The target was a bacterial OmpA-like domain-containing protein, or one domain of it, with the sequence: MYGIYFDTGQSVIKPESEAAMSEIAKLLKKEAGMKVNVVGHTDNVGGIDSNMKLSQARADAVVQALVGKYGIGANRLKAYGVGPLAPVASNDTEEGKAKNRRVELVKQ

The starting binder was a nanobody with the sequence: QVQLQESGGGLVQAGGSLRLSCAASGNIVSINTMGWYRQAPGKEREFVAAIKPDGATYYADSVKGRFTISRDNAKNTVYLQMNSLKPEDTAVYYCASLGLPYWGQGTQVTVSS

Folding the sequences together gives this model.
């Protein structure tokens, strides 16, 4: 599972995630039939409606990059946001929040 | 692989009520966050409601106070009680497991004025 990370309130892919993006693209090109869900997440700061929109925007940004920069077929990628509802780390620390501000790719 | 099957949709007059059900083929309702999304023609899919494993519930502002999400862990089923329905609630409603995303095929809700 690859993590693509974001700053608070942002849907711009951080530069340190470029290596992960490249590796994801290589996997998808190698496995030509593979379809993935692109799942956006937030930390627990803010309201549920705004976090649902933000997480969707994060997932959309990753799809746009995979399609536009890496040439992955759009029909292989389905994006959706789940807001803060599926955390991977505790939201009680900034370190955990940073891990939750992410997009994950999940094989269909 | 888990499958989600929605039921309970239909045609109802404004001000009316419907109860949607979502039966899961696997034992996931007690351990995953379950939710409802909806999509009206020509619009983006939007979040409606969710229930976490610990029982905490979340609602979109547009439905808060009118819709209630609940579950029956023994039946592996999630429910959406929709009261005071408005024409703008017309949409296909999808059940979802938010952790490993499983989606139902959707059930149509149409609210006539």
């Amino acid at each position: 599972m690859y993590g693509i990370y974001f700053d608070t309130g942002q849907s711009v892919i951080k530069p340190e995630s470029e290596a992960a993006m490249s590796e994801i693209a290589k996997l998808l090109k190698k496995e030509a039939g593979m379809k993935v869900n692109v799942v956006g997440h937030t930390d627990n700061v803010g309201g549920i409606d705004s976090n649902m929109k933000l997480s969707q925007a994060r997932a959309d940004a990753v799809v746009q990059a995979l399609v536009g920069k890496y040439g992955i077929g759009a029909n292989r990628l389905k994006a959706y946001g789940v807001g803060p509802l599926a955390p991977v780390a505790s939201n009680d620390t900034e370190e955990g929040k940073a891990k939750n501000r992410r997009v994950e790719l999940v094989k269909q | 692989q888990v499958q989600l099957q929605e039921s309970g949709g239909g045609l109802v007059q404004a001000g009316g009520s419907l109860r949607l059900s979502c039966a899961a083929s696997g034992n996931i309702v007690s351990i995953n966050t379950m939710g409802w999304y909806r999509q009206a023609p020509g619009k983006e899919r939007e979040f409606v409601a969710a229930i976490k494993p610990d029982g905490a519930t979340y609602y979109a502002d547009s439905v808060k106070g009118r819709f209630t999400i609940s579950r029956d862990n023994a039946k592996n089923t999630v429910y959406l009680q929709m009261n005071s329905l408005k024409p703008e609630d017309t949409a296909v409603y999808y059940c979802a497991s938010l952790g490993l995303p499983y989606w139902g095929q959707g059930t149509q809700v149409t609210v006539s004025s």

Residues are numbered sequentially along each chain, without an antibody numbering scheme. The site spanned the target's strands, a helix carrying I48 and M52, and a loop carrying V82 and L85. Nanobody F47 and Y58 lay against target I48 and L85, while L98 covered target V82 and L85. Nanobody T33 and Y37 formed hydrogen bonds to the backbone of target L85 and G81, respectively, and P101 rested on the strands.

All structures and binding effects here were computed, and only experiments could confirm them. Each mutant was made from the best nanobody so far, called the parent, and compared with it.

The first mutant, Y58V in CDR2, left predicted affinity essentially unchanged. Valine reached target I48 and L85 just as tyrosine had, suggesting that this hydrophobic patch did not require an aromatic ring. The starting design remained the parent.

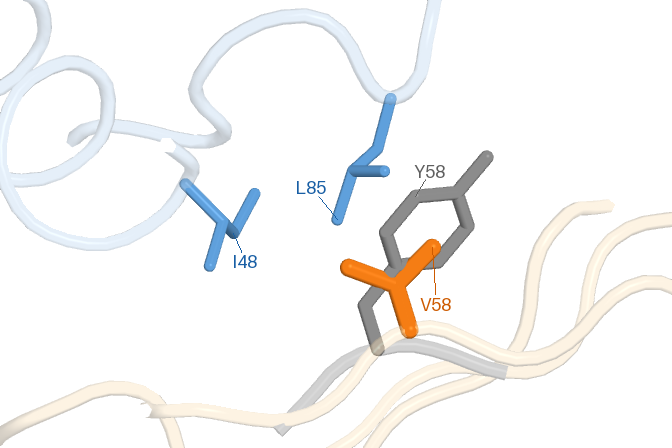
Y58V is shown beside target I48 and L85, with the old side chain in gray, the new one in orange and target residues in blue. Dashes in these pictures mark polar contacts in a single prediction; the description keeps to bonds found in a majority of the models.

Combining A56G in CDR2 with P101K and Y102Q in CDR3 was predicted to strengthen binding greatly. Proline had touched target N37, V39 and Y80. Lysine lay across target V39 and V106, made a backbone hydrogen bond with N37 and formed a salt bridge with E104, despite the nearby positive charge of target R102. Its long, charge-tipped chain plausibly suited this mixed surface.

Glutamine 102 bonded to the backbone of target K107, where tyrosine had made no steady contact, while position 56 stayed clear of the target. Nanobody Q1 gained a hydrogen bond to target Q108, and T33 lost its bond to L85. The credit could not be divided among the changes, and all three entered the new parent.

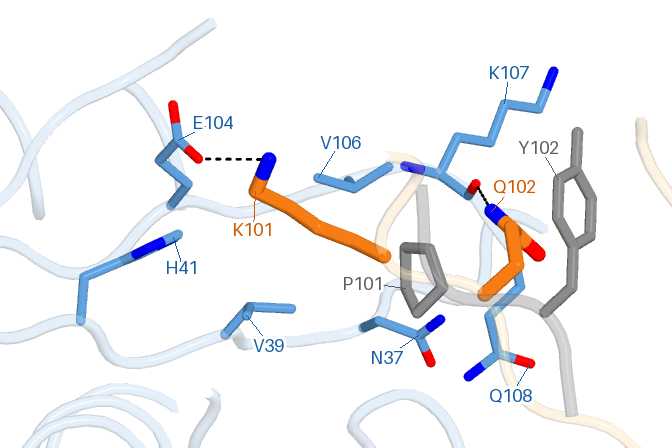
P101K and Y102Q are shown with target N37, V39, E104, V106 and K107.

G99T in CDR3 increased predicted affinity. Threonine, like glycine, only grazed target A86, but the hydrogen bond from nanobody T33 to target L85 returned. The benefit may therefore have been indirect, through the shape of the loop. This mutant became the parent.

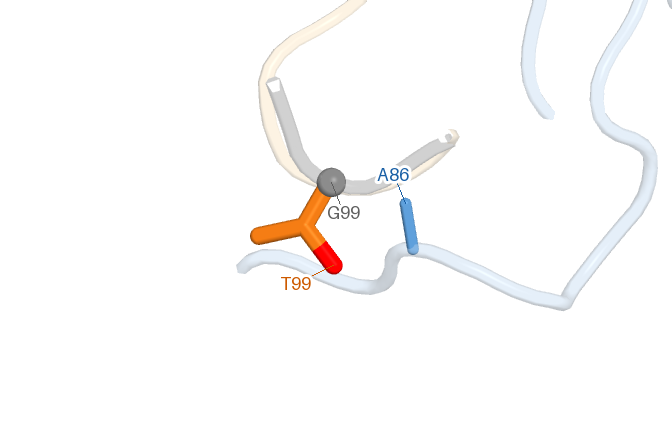
G99T is shown near target A86.

The triple mutant Y58T, L98I and T99Q underperformed in silico. Position 58 traded its contact with target L85 for one with I48, isoleucine kept leucine's contacts with target V82 and L85, and glutamine pressed closer to target A86. The T33 hydrogen bond disappeared, but no single change could be blamed, and none was kept.

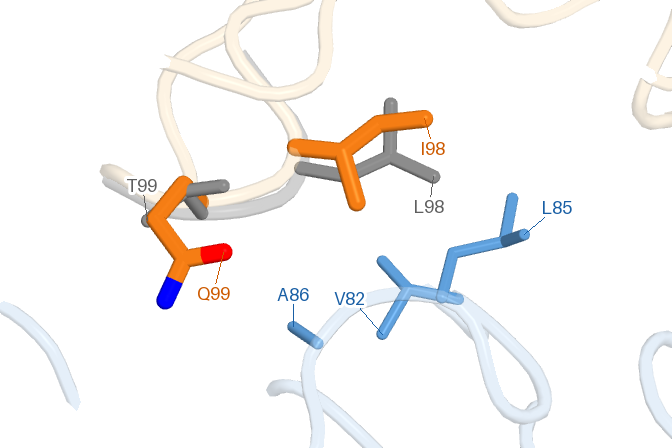
L98I and T99Q are shown with target V82, L85 and A86.

K101S was predicted to weaken binding. Serine preserved the backbone bond with target N37 and the contact with V106, but lost the salt bridge to E104 and the contacts with V39 and H41. Lysine's reach and charge thus appeared to be worth keeping, even beside target R102.

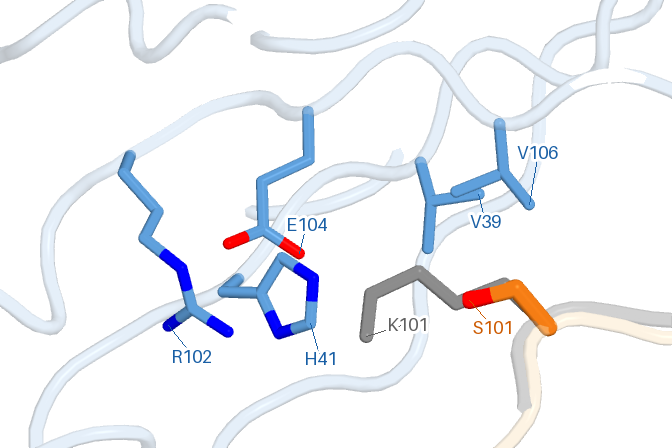
K101S is shown with target V39, H41, R102, E104 and V106.

Together, Y59W in CDR2 and T99I and L100G in CDR3 produced a large predicted loss. Positions 59 and 100 remained marginal contacts, and isoleucine settled against target A86, yet nanobody T33 and Q102 both lost their bonds to the target backbone. An altered CDR3 shape was one possible cause, and the parent was retained.

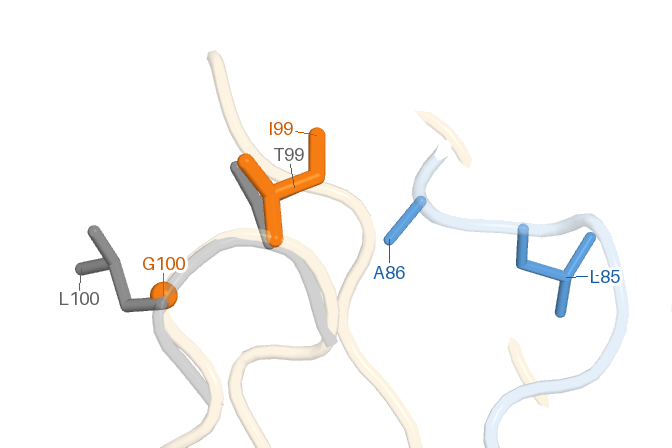
T99I and L100G are shown near target L85 and A86.

Pairing I31R in CDR1 with Y58V gave a predicted gain. Tyrosine 58 had touched target L85 in this parent, whereas valine touched I48. Neither isoleucine nor arginine at position 31 contacted the target steadily, so the contacts offered little explanation. Y58V alone had been neutral, but in a different parent, which left each change's contribution uncertain. Both were carried forward.

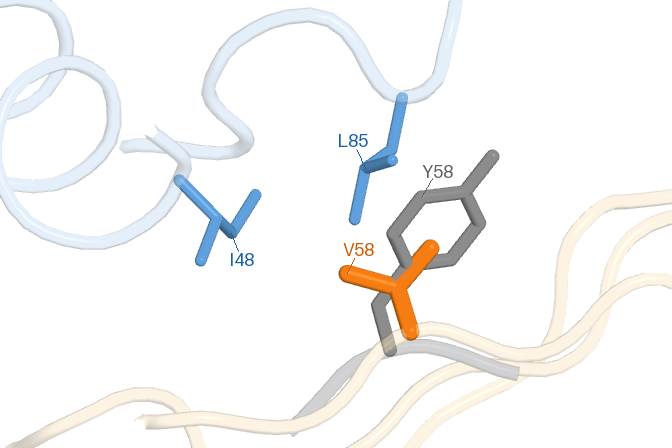
Y58V is shown with target I48 and L85.

With V58P and L98E, predicted affinity decreased sharply. The mutant could not be placed reliably on the target, so its contacts were unknown. A charged glutamate would be a poor match for target V82 and L85, the hydrophobic pair that leucine had covered, although proline might also have disturbed CDR2. The pair was discarded.

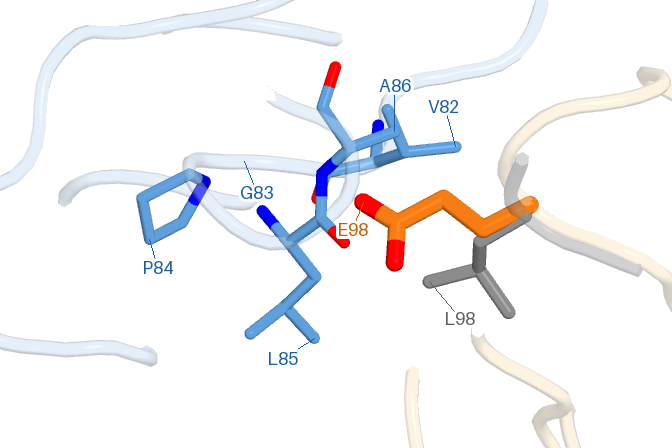
L98E, laid onto the parent's pose, is shown with the target loop from V82 to A86.

V58P combined with K101R underperformed the parent in silico. Proline touched target L85 instead of I48. Arginine kept the salt bridge to target E104 and added a bond to the backbone of A86, but the contact with target H41 and the T33 hydrogen bond were lost, and neither change was adopted. Since this mutant could be placed on the target, glutamate seemed the likelier problem in the previous one.

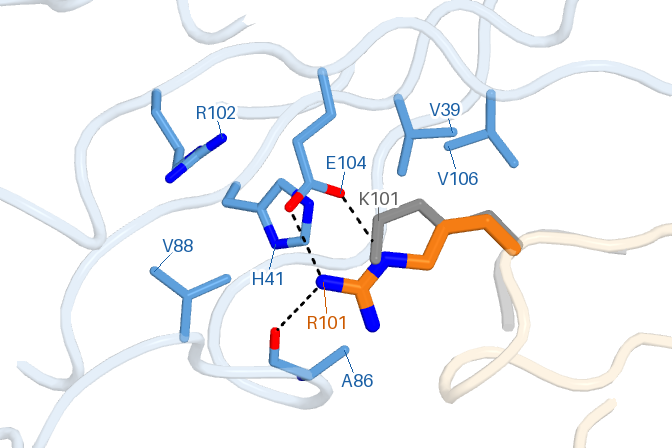
K101R is shown with target V39, H41, A86, E104 and V106.

Y59H with L98S was predicted to weaken binding severely. Again, no dependable binding geometry emerged. Tyrosine 59 had only brushed target I48, so suspicion fell mainly on the small, polar serine, which could hardly replace leucine against target V82 and L85. The parent stood.

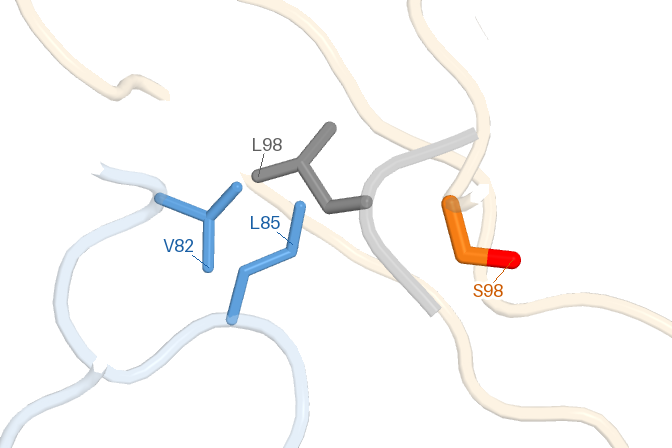
L98S is shown with target V82 and L85.

L98F alone caused a large predicted loss. Phenylalanine still touched target V82 and L85, but nanobody Q1 and T33 lost their hydrogen bonds, and K101 no longer met target H41. Hydrophobicity was apparently not enough, perhaps because the larger ring shifted the surrounding interface. Leucine was kept.

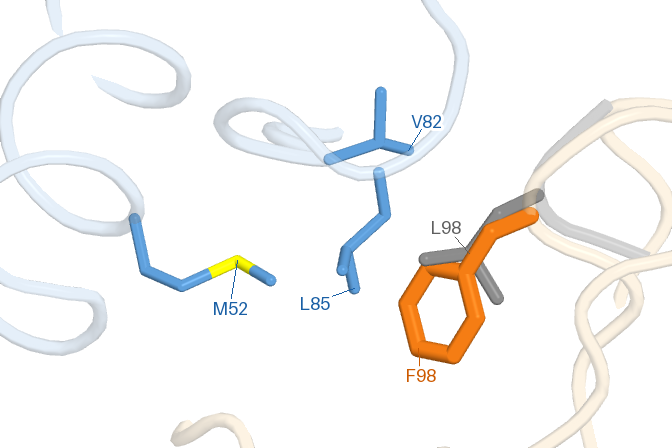
L98F is shown with target M52, V82 and L85.

Predicted affinity fell steeply with T99V. Valine has nearly the shape of threonine and grazed target A86 in the same way, yet the bond from nanobody T33 to target L85 vanished. Threonine was retained; its hydroxyl may have helped organize the binding loops, though no direct contact with the target explained its value.

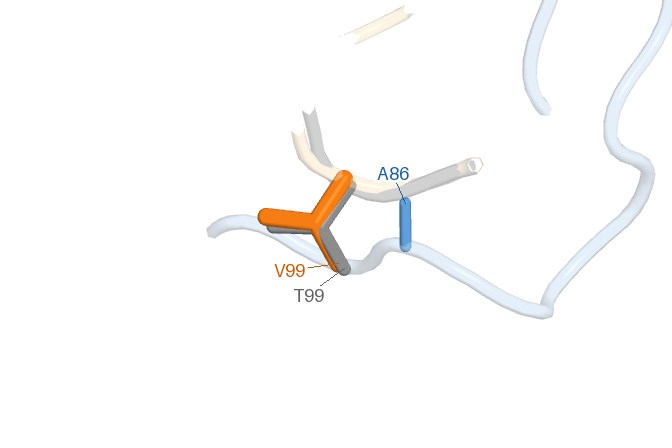
T99V is shown near target A86.

The mutant carrying N32Y and T33I in CDR1, together with Q102Y, underperformed badly in silico. Position 32 stayed off the target. Isoleucine touched target L85 but had no hydroxyl to bond to its backbone, and tyrosine 102 gave up the bond to target K107 for a faint contact with N37. Either missing bond could have contributed, and all three changes were dropped.

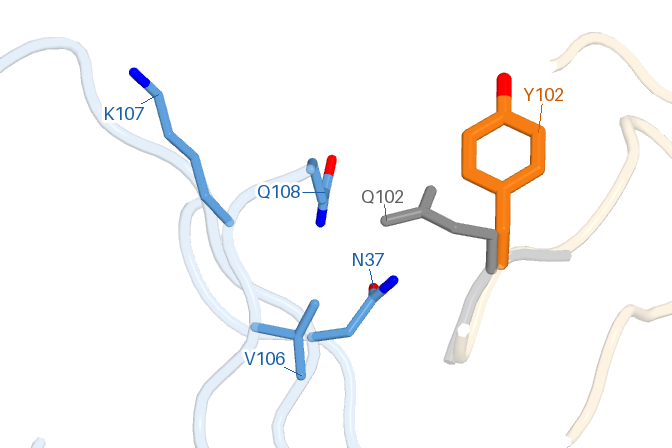
Q102Y is shown with target N37, V106, K107 and Q108.

K101R on its own decreased predicted affinity. Arginine retained the backbone bond with target N37 and the salt bridge with E104, but the contact with H41 and the T33 hydrogen bond were again absent. Its broad guanidinium group seemed to fit less well than lysine's compact tip, so lysine stayed.

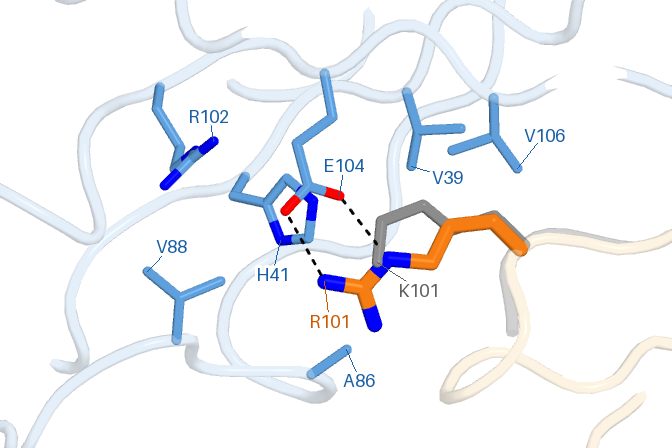
K101R is shown with target V39, H41, R102, E104 and V106.

R31K, K101R and Q102Y together were predicted to weaken binding substantially. Position 31 still made no steady contact, and arginine 101 repeated its earlier losses. Tyrosine also forfeited the bond to target K107, which might explain why this mutant fared worse than K101R alone, although R31K could not be ruled out. It was set aside.

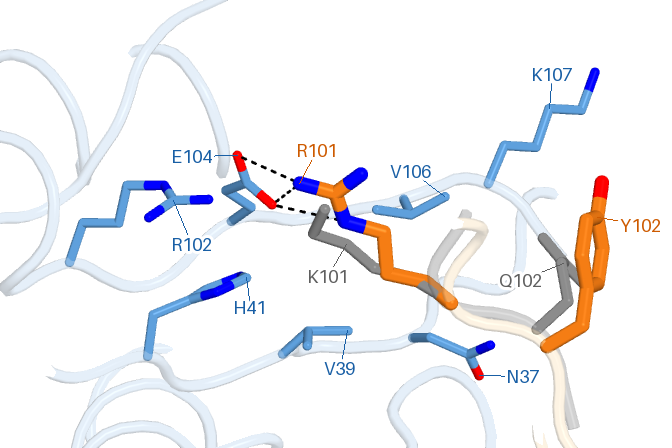
K101R and Q102Y are shown with target N37, V39, H41, E104 and K107.

A large predicted loss followed T33L with T99M. Leucine replaced the hydrogen bond to target L85 with a nonpolar contact, methionine only skimmed target A86, and nanobody K101 lost touch with target H41. The result was consistent with a role for either threonine hydroxyl, and both threonines were retained.

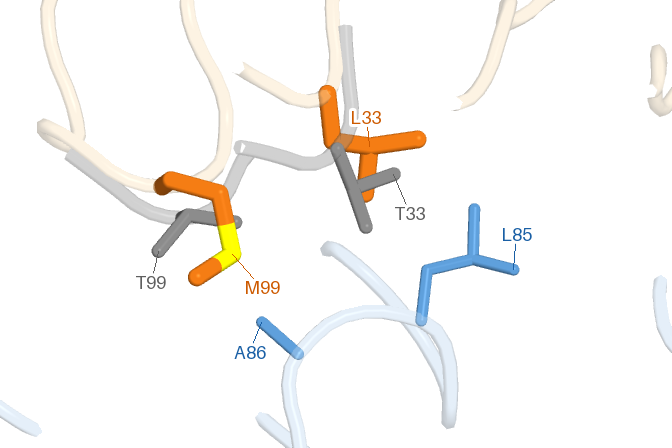
T33L and T99M are shown with target L85 and A86.

K101N lowered predicted affinity greatly. The short, neutral asparagine touched only target N37, losing the backbone bond, the salt bridge and the contacts along the strands. Nanobody Q1 and Q102 lost their hydrogen bonds too. This wider disruption might explain why asparagine cost more than serine had, and the parent was kept.

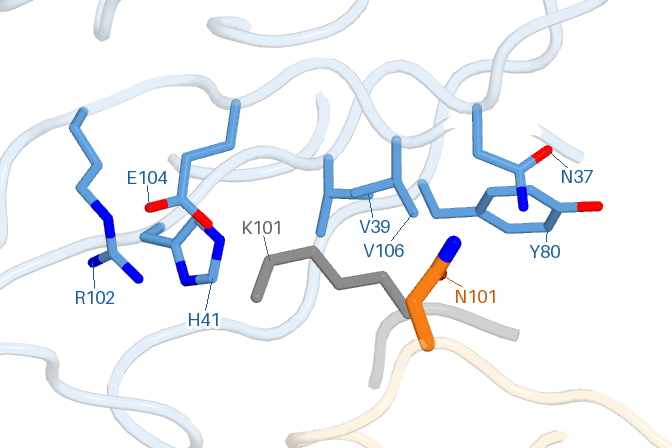
K101N is shown with target N37, V39, H41, E104 and V106.

The best design therefore carried I31R, A56G, Y58V, G99T, P101K and Y102Q. It had a confidently modelled interface and far outperformed the starting nanobody in silico. Its sequence was: QVQLQESGGGLVQAGGSLRLSCAASGNIVSRNTMGWYRQAPGKEREFVAAIKPDGGTVYADSVKGRFTISRDNAKNTVYLQMNSLKPEDTAVYYCASLTLKQWGQGTQVTVSS

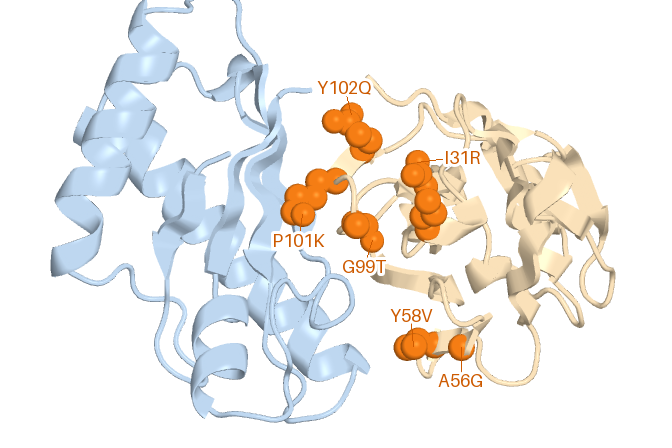
The final complex is shown with the target in pale blue, the nanobody in pale orange and the side chains that differ from the start as orange spheres.

Against this target, the predictions favored hydrophobic cover for the helix and loop, supplied by nanobody F47 over target I48, M52 and L85, and by L98 over target V82 and L85. Position 58 accepted valine. On the strands, they favored lysine at position 101, long enough to cross target V39 and V106 and pair with E104, with nanobody W103 covering target V39 and Y80. Nanobody Q1, T33, Y37 and Q102 supplied hydrogen bonds to the target backbone, and threonine was preferred at position 99 despite scarcely touching the target.

The predictions disfavored phenylalanine at position 98, valine at 99, and arginine or short neutral side chains at 101. With less certainty, because these changes came in combinations, they also argued against polar or charged residues at 98, hydrophobic replacements for T33 and tyrosine at 102.